# Nanobody edits at a charged surface of a HicA family toxin

The target was a HicA family toxin from a type II toxin-antitoxin system of Campylobacterota. The site mixed acidic, basic, aromatic and aliphatic side chains across helix, strands and loops. A binder therefore had to cover nonpolar patches while compensating the neighboring charges for the water they lost.

Target sequence: MSKKEKLLQAMKNNPKDVRFEDLKKLLISHGYQVNNTGGSHWVFRKDGCSDEVIPYKKPVKAYYVIRALKSLGVYDEE

Starting nanobody sequence: QVQLQESGGGLVQAGGSLRLSCAASGSDISNYEAGWYRQAPGKQREFVAISYGGDLNYAGSVKGRFTISRDNAKNTVYLQMNSLEPEDTAVYYCNVWIGITRYWGQGTQVTVSA

All structures and binding effects described here were computed, and none was measured. Residues are numbered sequentially along each chain, not by an antibody scheme.

In the starting model, binder E33 in CDR1 paired with target R67, and framework Y37 and F47 covered target V53. CDR2 reached target P55, K61 and Y63, while CDR3 met target S50, D51, R67 and K70. Each mutant was compared with the template, the best design up to that point. Edits always refer to the binder.

## 1. D55Q + I100V

This mutant was predicted to bind more tightly than the starting design. In CDR2, D55 had formed a salt bridge with target K61, whereas Q55 had no lasting contact. In CDR3, I100 had rested only on target K70, but V100 lay against target Y63, I66, R67 and K70 and made a backbone hydrogen bond to K70. The smaller side chain may have let the loop settle closer to the helix, although neither edit was tested alone. Both entered the template.

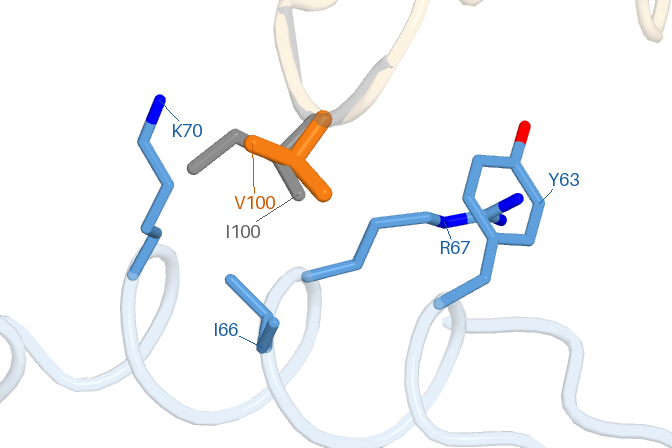
I100V near target Y63, I66, R67 and K70, with the old binder overlaid on the new pose (old side chain gray, new orange, target residues blue). These views use one predicted model apiece and draw its polar contacts as dashes; the discussion ignores those that don't recur across predictions.

## 2. G54E + W97Y

Predicted binding was essentially unchanged. Neither glycine nor glutamate at CDR2 position 54 engaged the target steadily. In CDR3, Y97 lay against target R67 as W97 had, suggesting that either ring could cover the arginine. The backbone hydrogen bond from binder V100 to target K70 was lost. The template was retained.

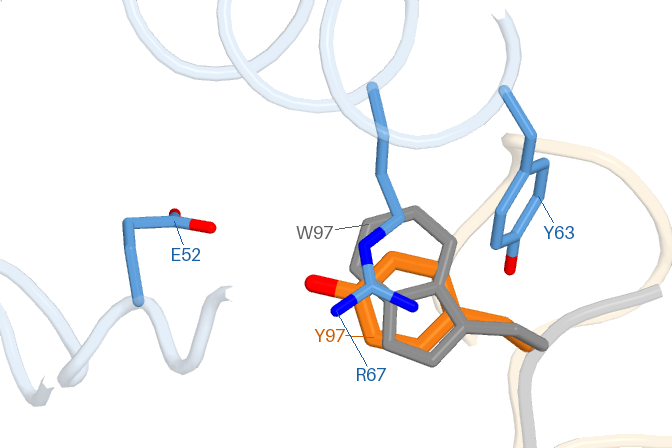
W97Y beside target E52, Y63 and R67.

## 3. N57E + W97Y

The calculation strongly disfavored this pair, and it was discarded. N57 in CDR2 had touched and hydrogen-bonded to target H41, and W97 had covered target R67. The mutant could not be placed reliably, so its contacts were unknown. W97Y had been tolerated in mutant 2, which cast suspicion on N57E or on the combination in this template.

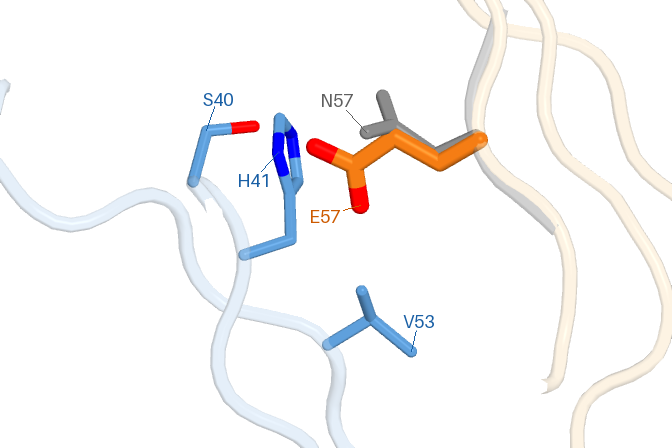
N57E overlaid on the template pose, near target S40, H41 and V53.

## 4. Y52D + W97Y + G99L

Weaker binding was predicted, and the template stood. Y52 in CDR2 had leaned on target Y63, W97 had covered target R67, and G99 in CDR3 had only grazed target Y63. The edits exchanged a ring for a charge and put bulk at a flexible glycine. No dependable binding geometry emerged to show which change mattered.

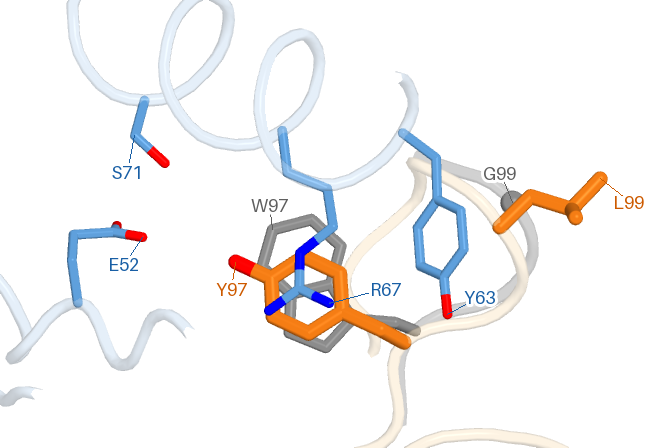
W97Y and G99L with target E52, Y63, R67 and S71.

## 5. Q55Y + V100I

These edits were expected to hurt considerably and were not kept. Q55 had lacked a steady partner, while V100 had fitted against the target helix from Y63 to K70. The mutant's placement was uncertain. Restoring isoleucine may have undone that close fit, but the new tyrosine could also have been responsible.

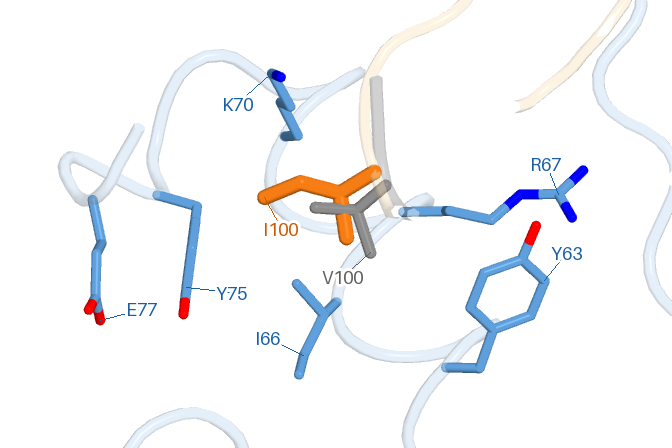
V100I among target Y63, I66, R67, K70, Y75 and E77.

## 6. I50S + G99N

The mutant was predicted to bind much more weakly, so the template did not change. I50 in CDR2 had made a nonpolar contact with target V53, and G99 had brushed target Y63. Small, polar serine would cover a valine poorly, a plausible cause that the unresolved pose could not confirm.

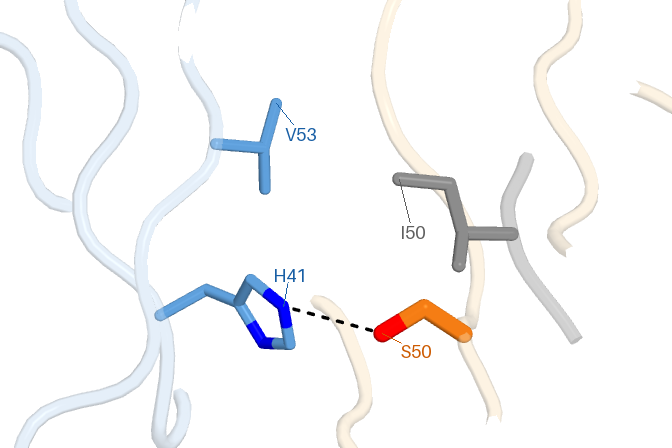
I50S next to target H41 and V53.

## 7. I50L + V100L + R102Y

This combination was heavily disfavored by the calculation and set aside. I50 had covered target V53, V100 had sat on the helix, and R102 in CDR3 had lightly touched target S50, D51 and E52. Leucine branches farther from the backbone than isoleucine or valine, and tyrosine removed a positive charge beside two acids. Any of these changes might explain why no convincing complex was found.

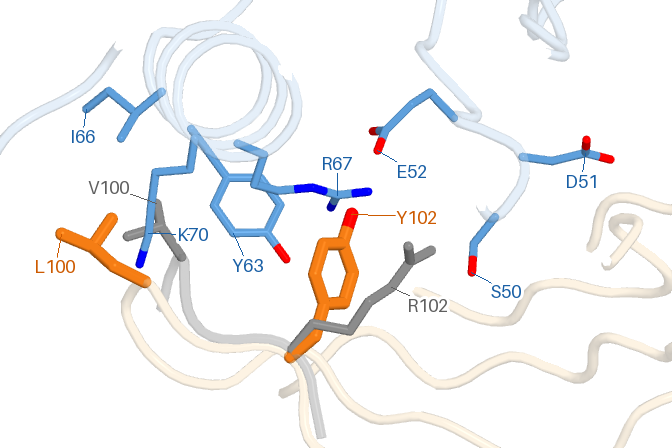
V100L and R102Y overlaid on the template pose, with target S50, D51, E52, Y63, I66, R67 and K70.

## 8. Y52E + V100T

The calculation showed no clear preference, and the template was kept. E52 of the binder only skimmed target Y63 and Y64, where Y52 had rested on target Y63. Threonine, shaped much like valine, preserved the contacts at position 100 and added a hydrogen bond to target K70. Binder G99 also gained a backbone hydrogen bond to target R67. These gains may have offset the lost ring contact, or each change may have mattered little.

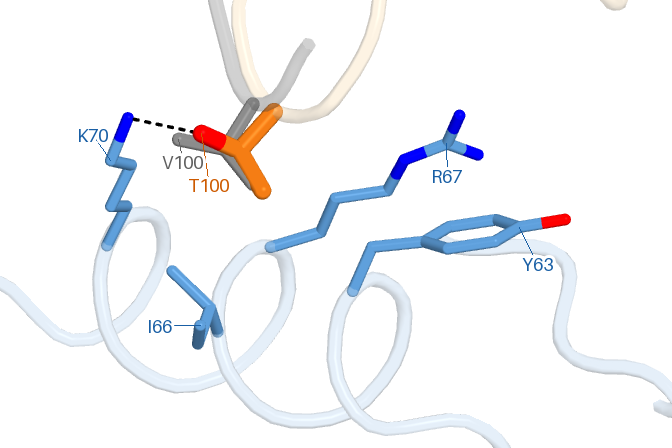
V100T against target Y63, I66, R67 and K70.

## 9. Y52L + T101A

A large drop in binding was predicted, and neither edit went forward. Y52 had contacted target Y63, and T101 in CDR3 had been only marginally in touch with target K70. The mutant had no trustworthy pose. The old contacts did not explain so large an effect, particularly as mutant 8 had tolerated loss of the tyrosine.

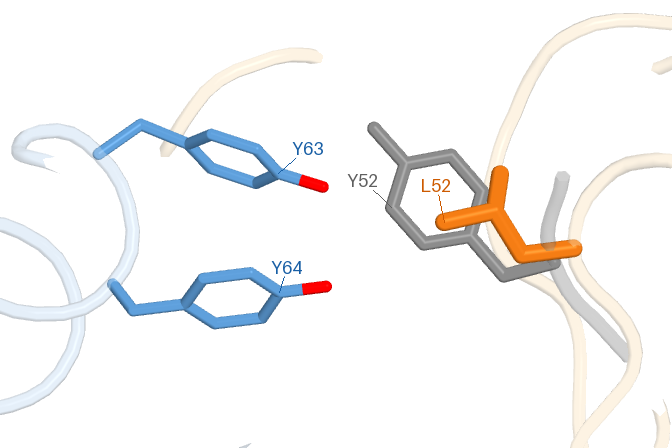
Y52L near target Y63 and Y64.

## 10. W97Y + T101D

This pair was favored by the calculation and became the template. Y97 kept the contact with target R67, while D101 turned a glancing approach to target K70 into a salt bridge. The backbone hydrogen bond from binder V100 to that lysine was lost. Since W97Y had brought no gain in mutant 2, the new charge pair was the likelier source of the improvement.

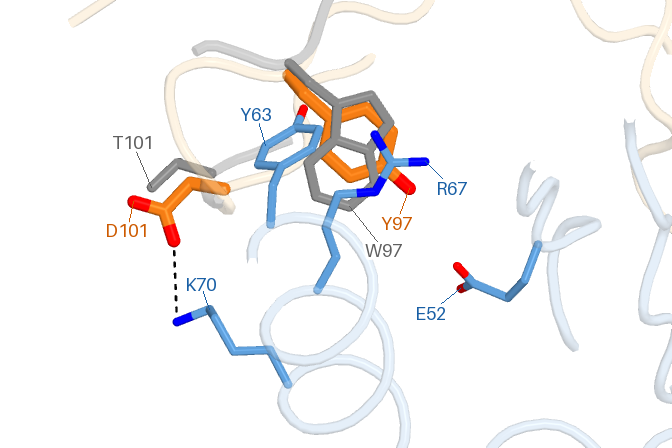
W97Y and T101D with target E52, Y63, R67 and K70.

## 11. L56I + N57E + G99N

Tighter binding was predicted, and all three edits were adopted. CDR2 position 56 made no steady contact before or after, and N99 kept the backbone hydrogen bond to target Y63 that G99 made in the current template. E57 retained the asparagine's contacts with target H41 and added a hydrogen bond to target T37, perhaps through its longer reach. N57E and G99N had appeared in disfavored mutants 3 and 6, so their value seemed to depend on the surrounding sequence.

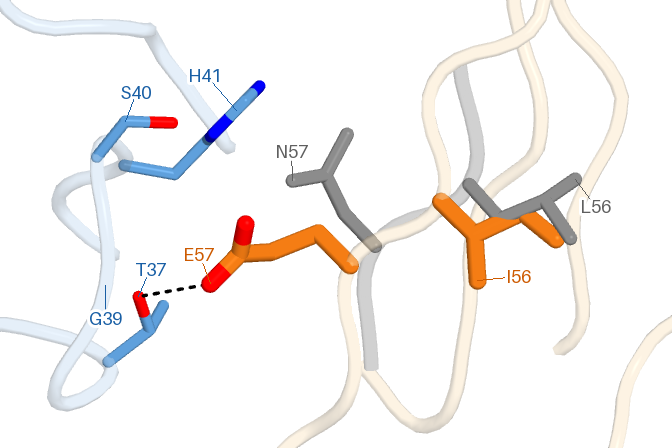
N57E and L56I near target T37, G39, S40 and H41.

## 12. I50V + Y58N + Y97F

The mutant was expected to bind far more weakly and was dropped. I50 had covered target V53, Y58 in CDR2 had grazed target T37, and Y97 had lain on target R67. Each edit trimmed a side chain, and the model no longer settled on a credible arrangement. As in mutants 6 and 7, replacing I50 accompanied a large predicted loss, though never in isolation.

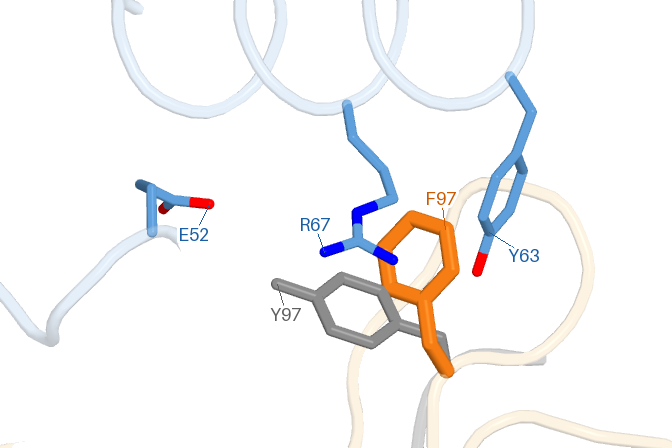
Y97F overlaid on the template pose, beside target E52, Y63 and R67.

## 13. E57D + Y97W

The calculation disfavored these edits, leaving the template in place. D57 kept the hydrogen bonds to target T37 and H41, and added packing on T37 and bonds to the backbone of target S40 and H41. W97 covered target R67 as tyrosine had. The contacts did not account for the result, and additional hydrogen bonds were evidently no guarantee of a better prediction.

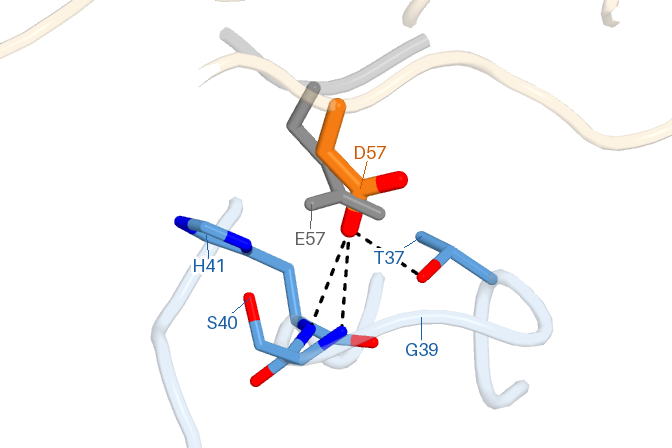
E57D with target T37, G39, S40 and H41.

## 14. Y97F + N99T

This mutant was predicted to bind more weakly and was not carried forward. F97 still lay on target R67, but T99 only brushed target Y63, losing the backbone hydrogen bond made by N99. Binder E57 also lost its bond to target T37. Threonine's branching near the backbone may have shifted CDR3, although removal of the tyrosine hydroxyl could have contributed.

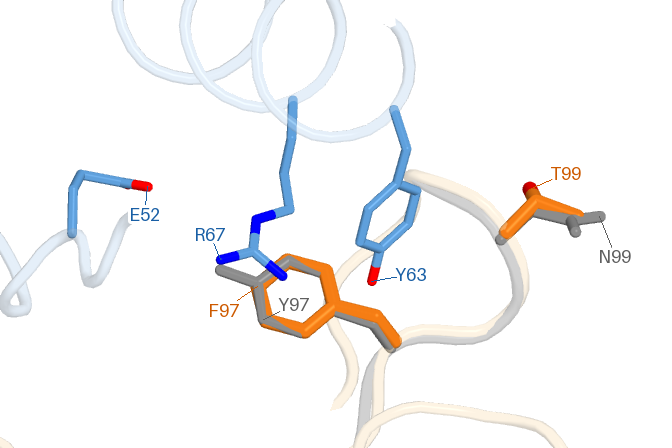
Y97F and N99T near target E52, Y63 and R67.

## 15. E33P + R102H

Both edits together were expected to hurt badly, and the template remained. E33 had formed a salt bridge with target R67. R102 had by now paired with target E52 and hydrogen-bonded to the backbone of target D51. Proline has no charge, and histidine is shorter than arginine and mostly neutral. Losing both charge pairs could explain the absence of a reliable pose.

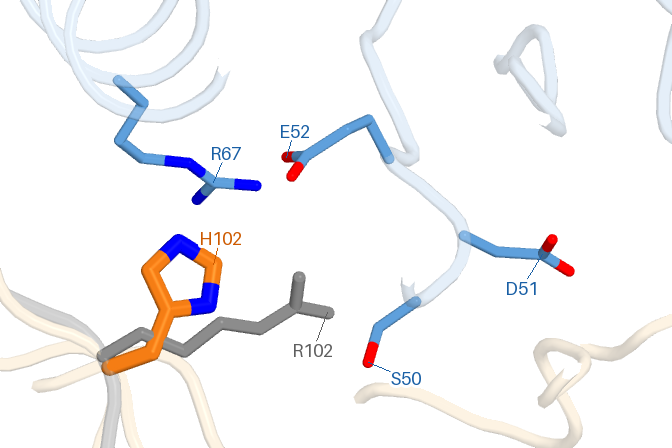
R102H overlaid on the template pose, with target S50, D51, E52 and R67.

## 16. D101G + R102N

Predicted binding fell sharply, and the pair was rejected. The edits removed the adjacent CDR3 charges that had paired with target K70 and E52, respectively. The mutant's position on the toxin was unresolved, but the result was consistent with these salt bridges holding the loop in place.

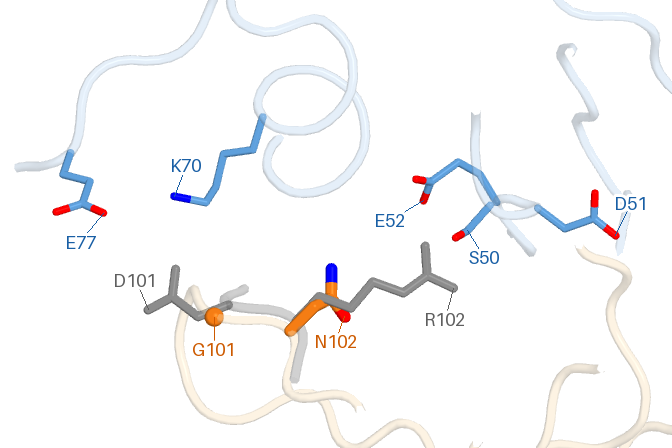
R102N and D101G overlaid on the template pose, with target S50, D51, E52, K70 and E77.

## 17. E57L + Y97R + V100T

The calculation went strongly against this mutant, which was discarded. Leucine could not reproduce the hydrogen bonds from E57 to target T37 and H41, and arginine put a positive charge where Y97 had covered target R67. V100T, on the helix, had been tolerated in mutant 8. The other two edits were thus more suspect, though no dependable pose was available to check.

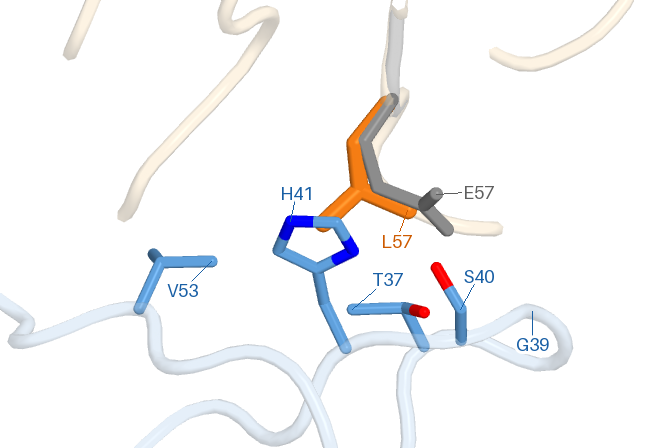
E57L overlaid on the template pose, near target T37, G39, S40, H41 and V53.

## 18. V100F + D101Y

Much weaker binding was expected, and the template was unchanged. V100 had nestled against target Y63, I66, R67 and K70, and D101 had paired with that lysine. Two aromatic rings probably crowded the helix while removing the salt bridge, but the modelled complex was too uncertain to show this.

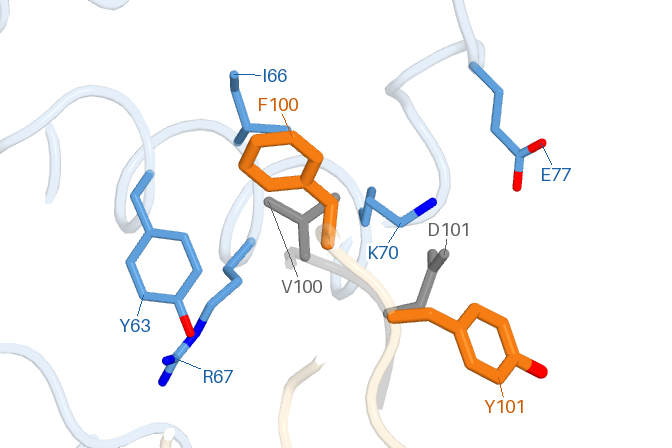
V100F and D101Y overlaid on the template pose, with target Y63, I66, R67, K70 and E77.

## 19. Y52D + N99L

These edits were expected to help, and both were adopted. D52 exchanged packing on target Y63 for a hydrogen bond to target Y64. L99 took up packing on Y63, and its backbone bonded to target R67 instead of Y63. The leucine may thus have replaced the cover that Y52 had provided.

Elsewhere, binder Q44 gained hydrogen bonds to target R45 and the backbone of target C49, and binder Q55 gained one to target S40. V100 lost its packing on target R67 and K70. D52 and L99 had been disfavored together in mutant 4, on a template that lacked D101, I56 and E57, again suggesting dependence on context.

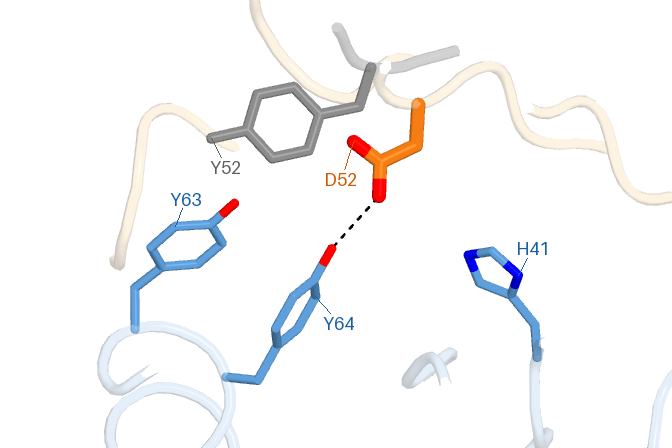
Y52D with target H41, Y63 and Y64.

## The final design and the target's preferences

Mutant 19 was the best design overall and was predicted to bind far more tightly than the start, with moderate confidence in the modelled interface. It carried Y52D + D55Q + L56I + N57E + W97Y + N99L + I100V + T101D, with L99 standing where the starting design had glycine.

Final nanobody sequence: QVQLQESGGGLVQAGGSLRLSCAASGSDISNYEAGWYRQAPGKQREFVAISDGGQIEYAGSVKGRFTISRDNAKNTVYLQMNSLEPEDTAVYYCNVYILVDRYWGQGTQVTVSA

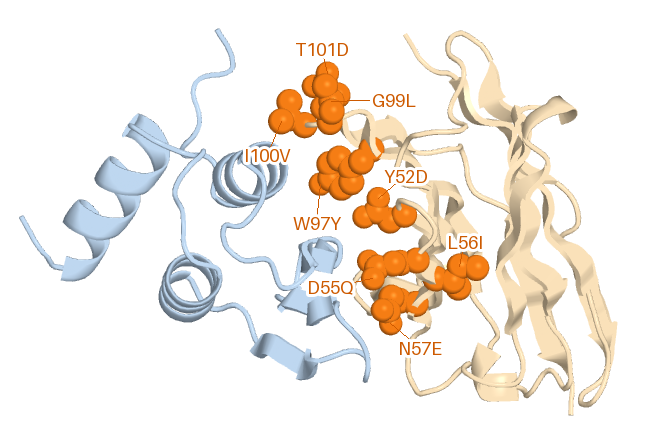
The final complex, with the target pale blue, the binder pale orange and side chains that differ from the start as orange spheres.

On the target helix, the predictions favored complementary charges around compact nonpolar contacts. Binder E33 and D101 paired with target R67 and K70. Y97 covered target R67 and hydrogen-bonded to target E52, L99 covered target Y63, and V100 met target Y63 and I66. Valine suited position 100, and threonine was tolerated in one setting.

Along the target strands and loops, the favored design used R102 to pair with target E52 and bind the backbone of D51. Binder I50 and F47 covered target V53, and framework Q44 and E46 engaged target R45. In CDR2, E57 hydrogen-bonded to target T37, S40 and H41, Q55 to target S40, and D52 to target Y64.

The predictions argued against replacing I50, reintroducing bulk at position 100, placing a positive charge at 97, making 57 nonpolar, or removing the charges at 33, 101 and 102. Because every mutant combined edits, these preferences were inferences, and several edits from disfavored mutants later appeared in the best design.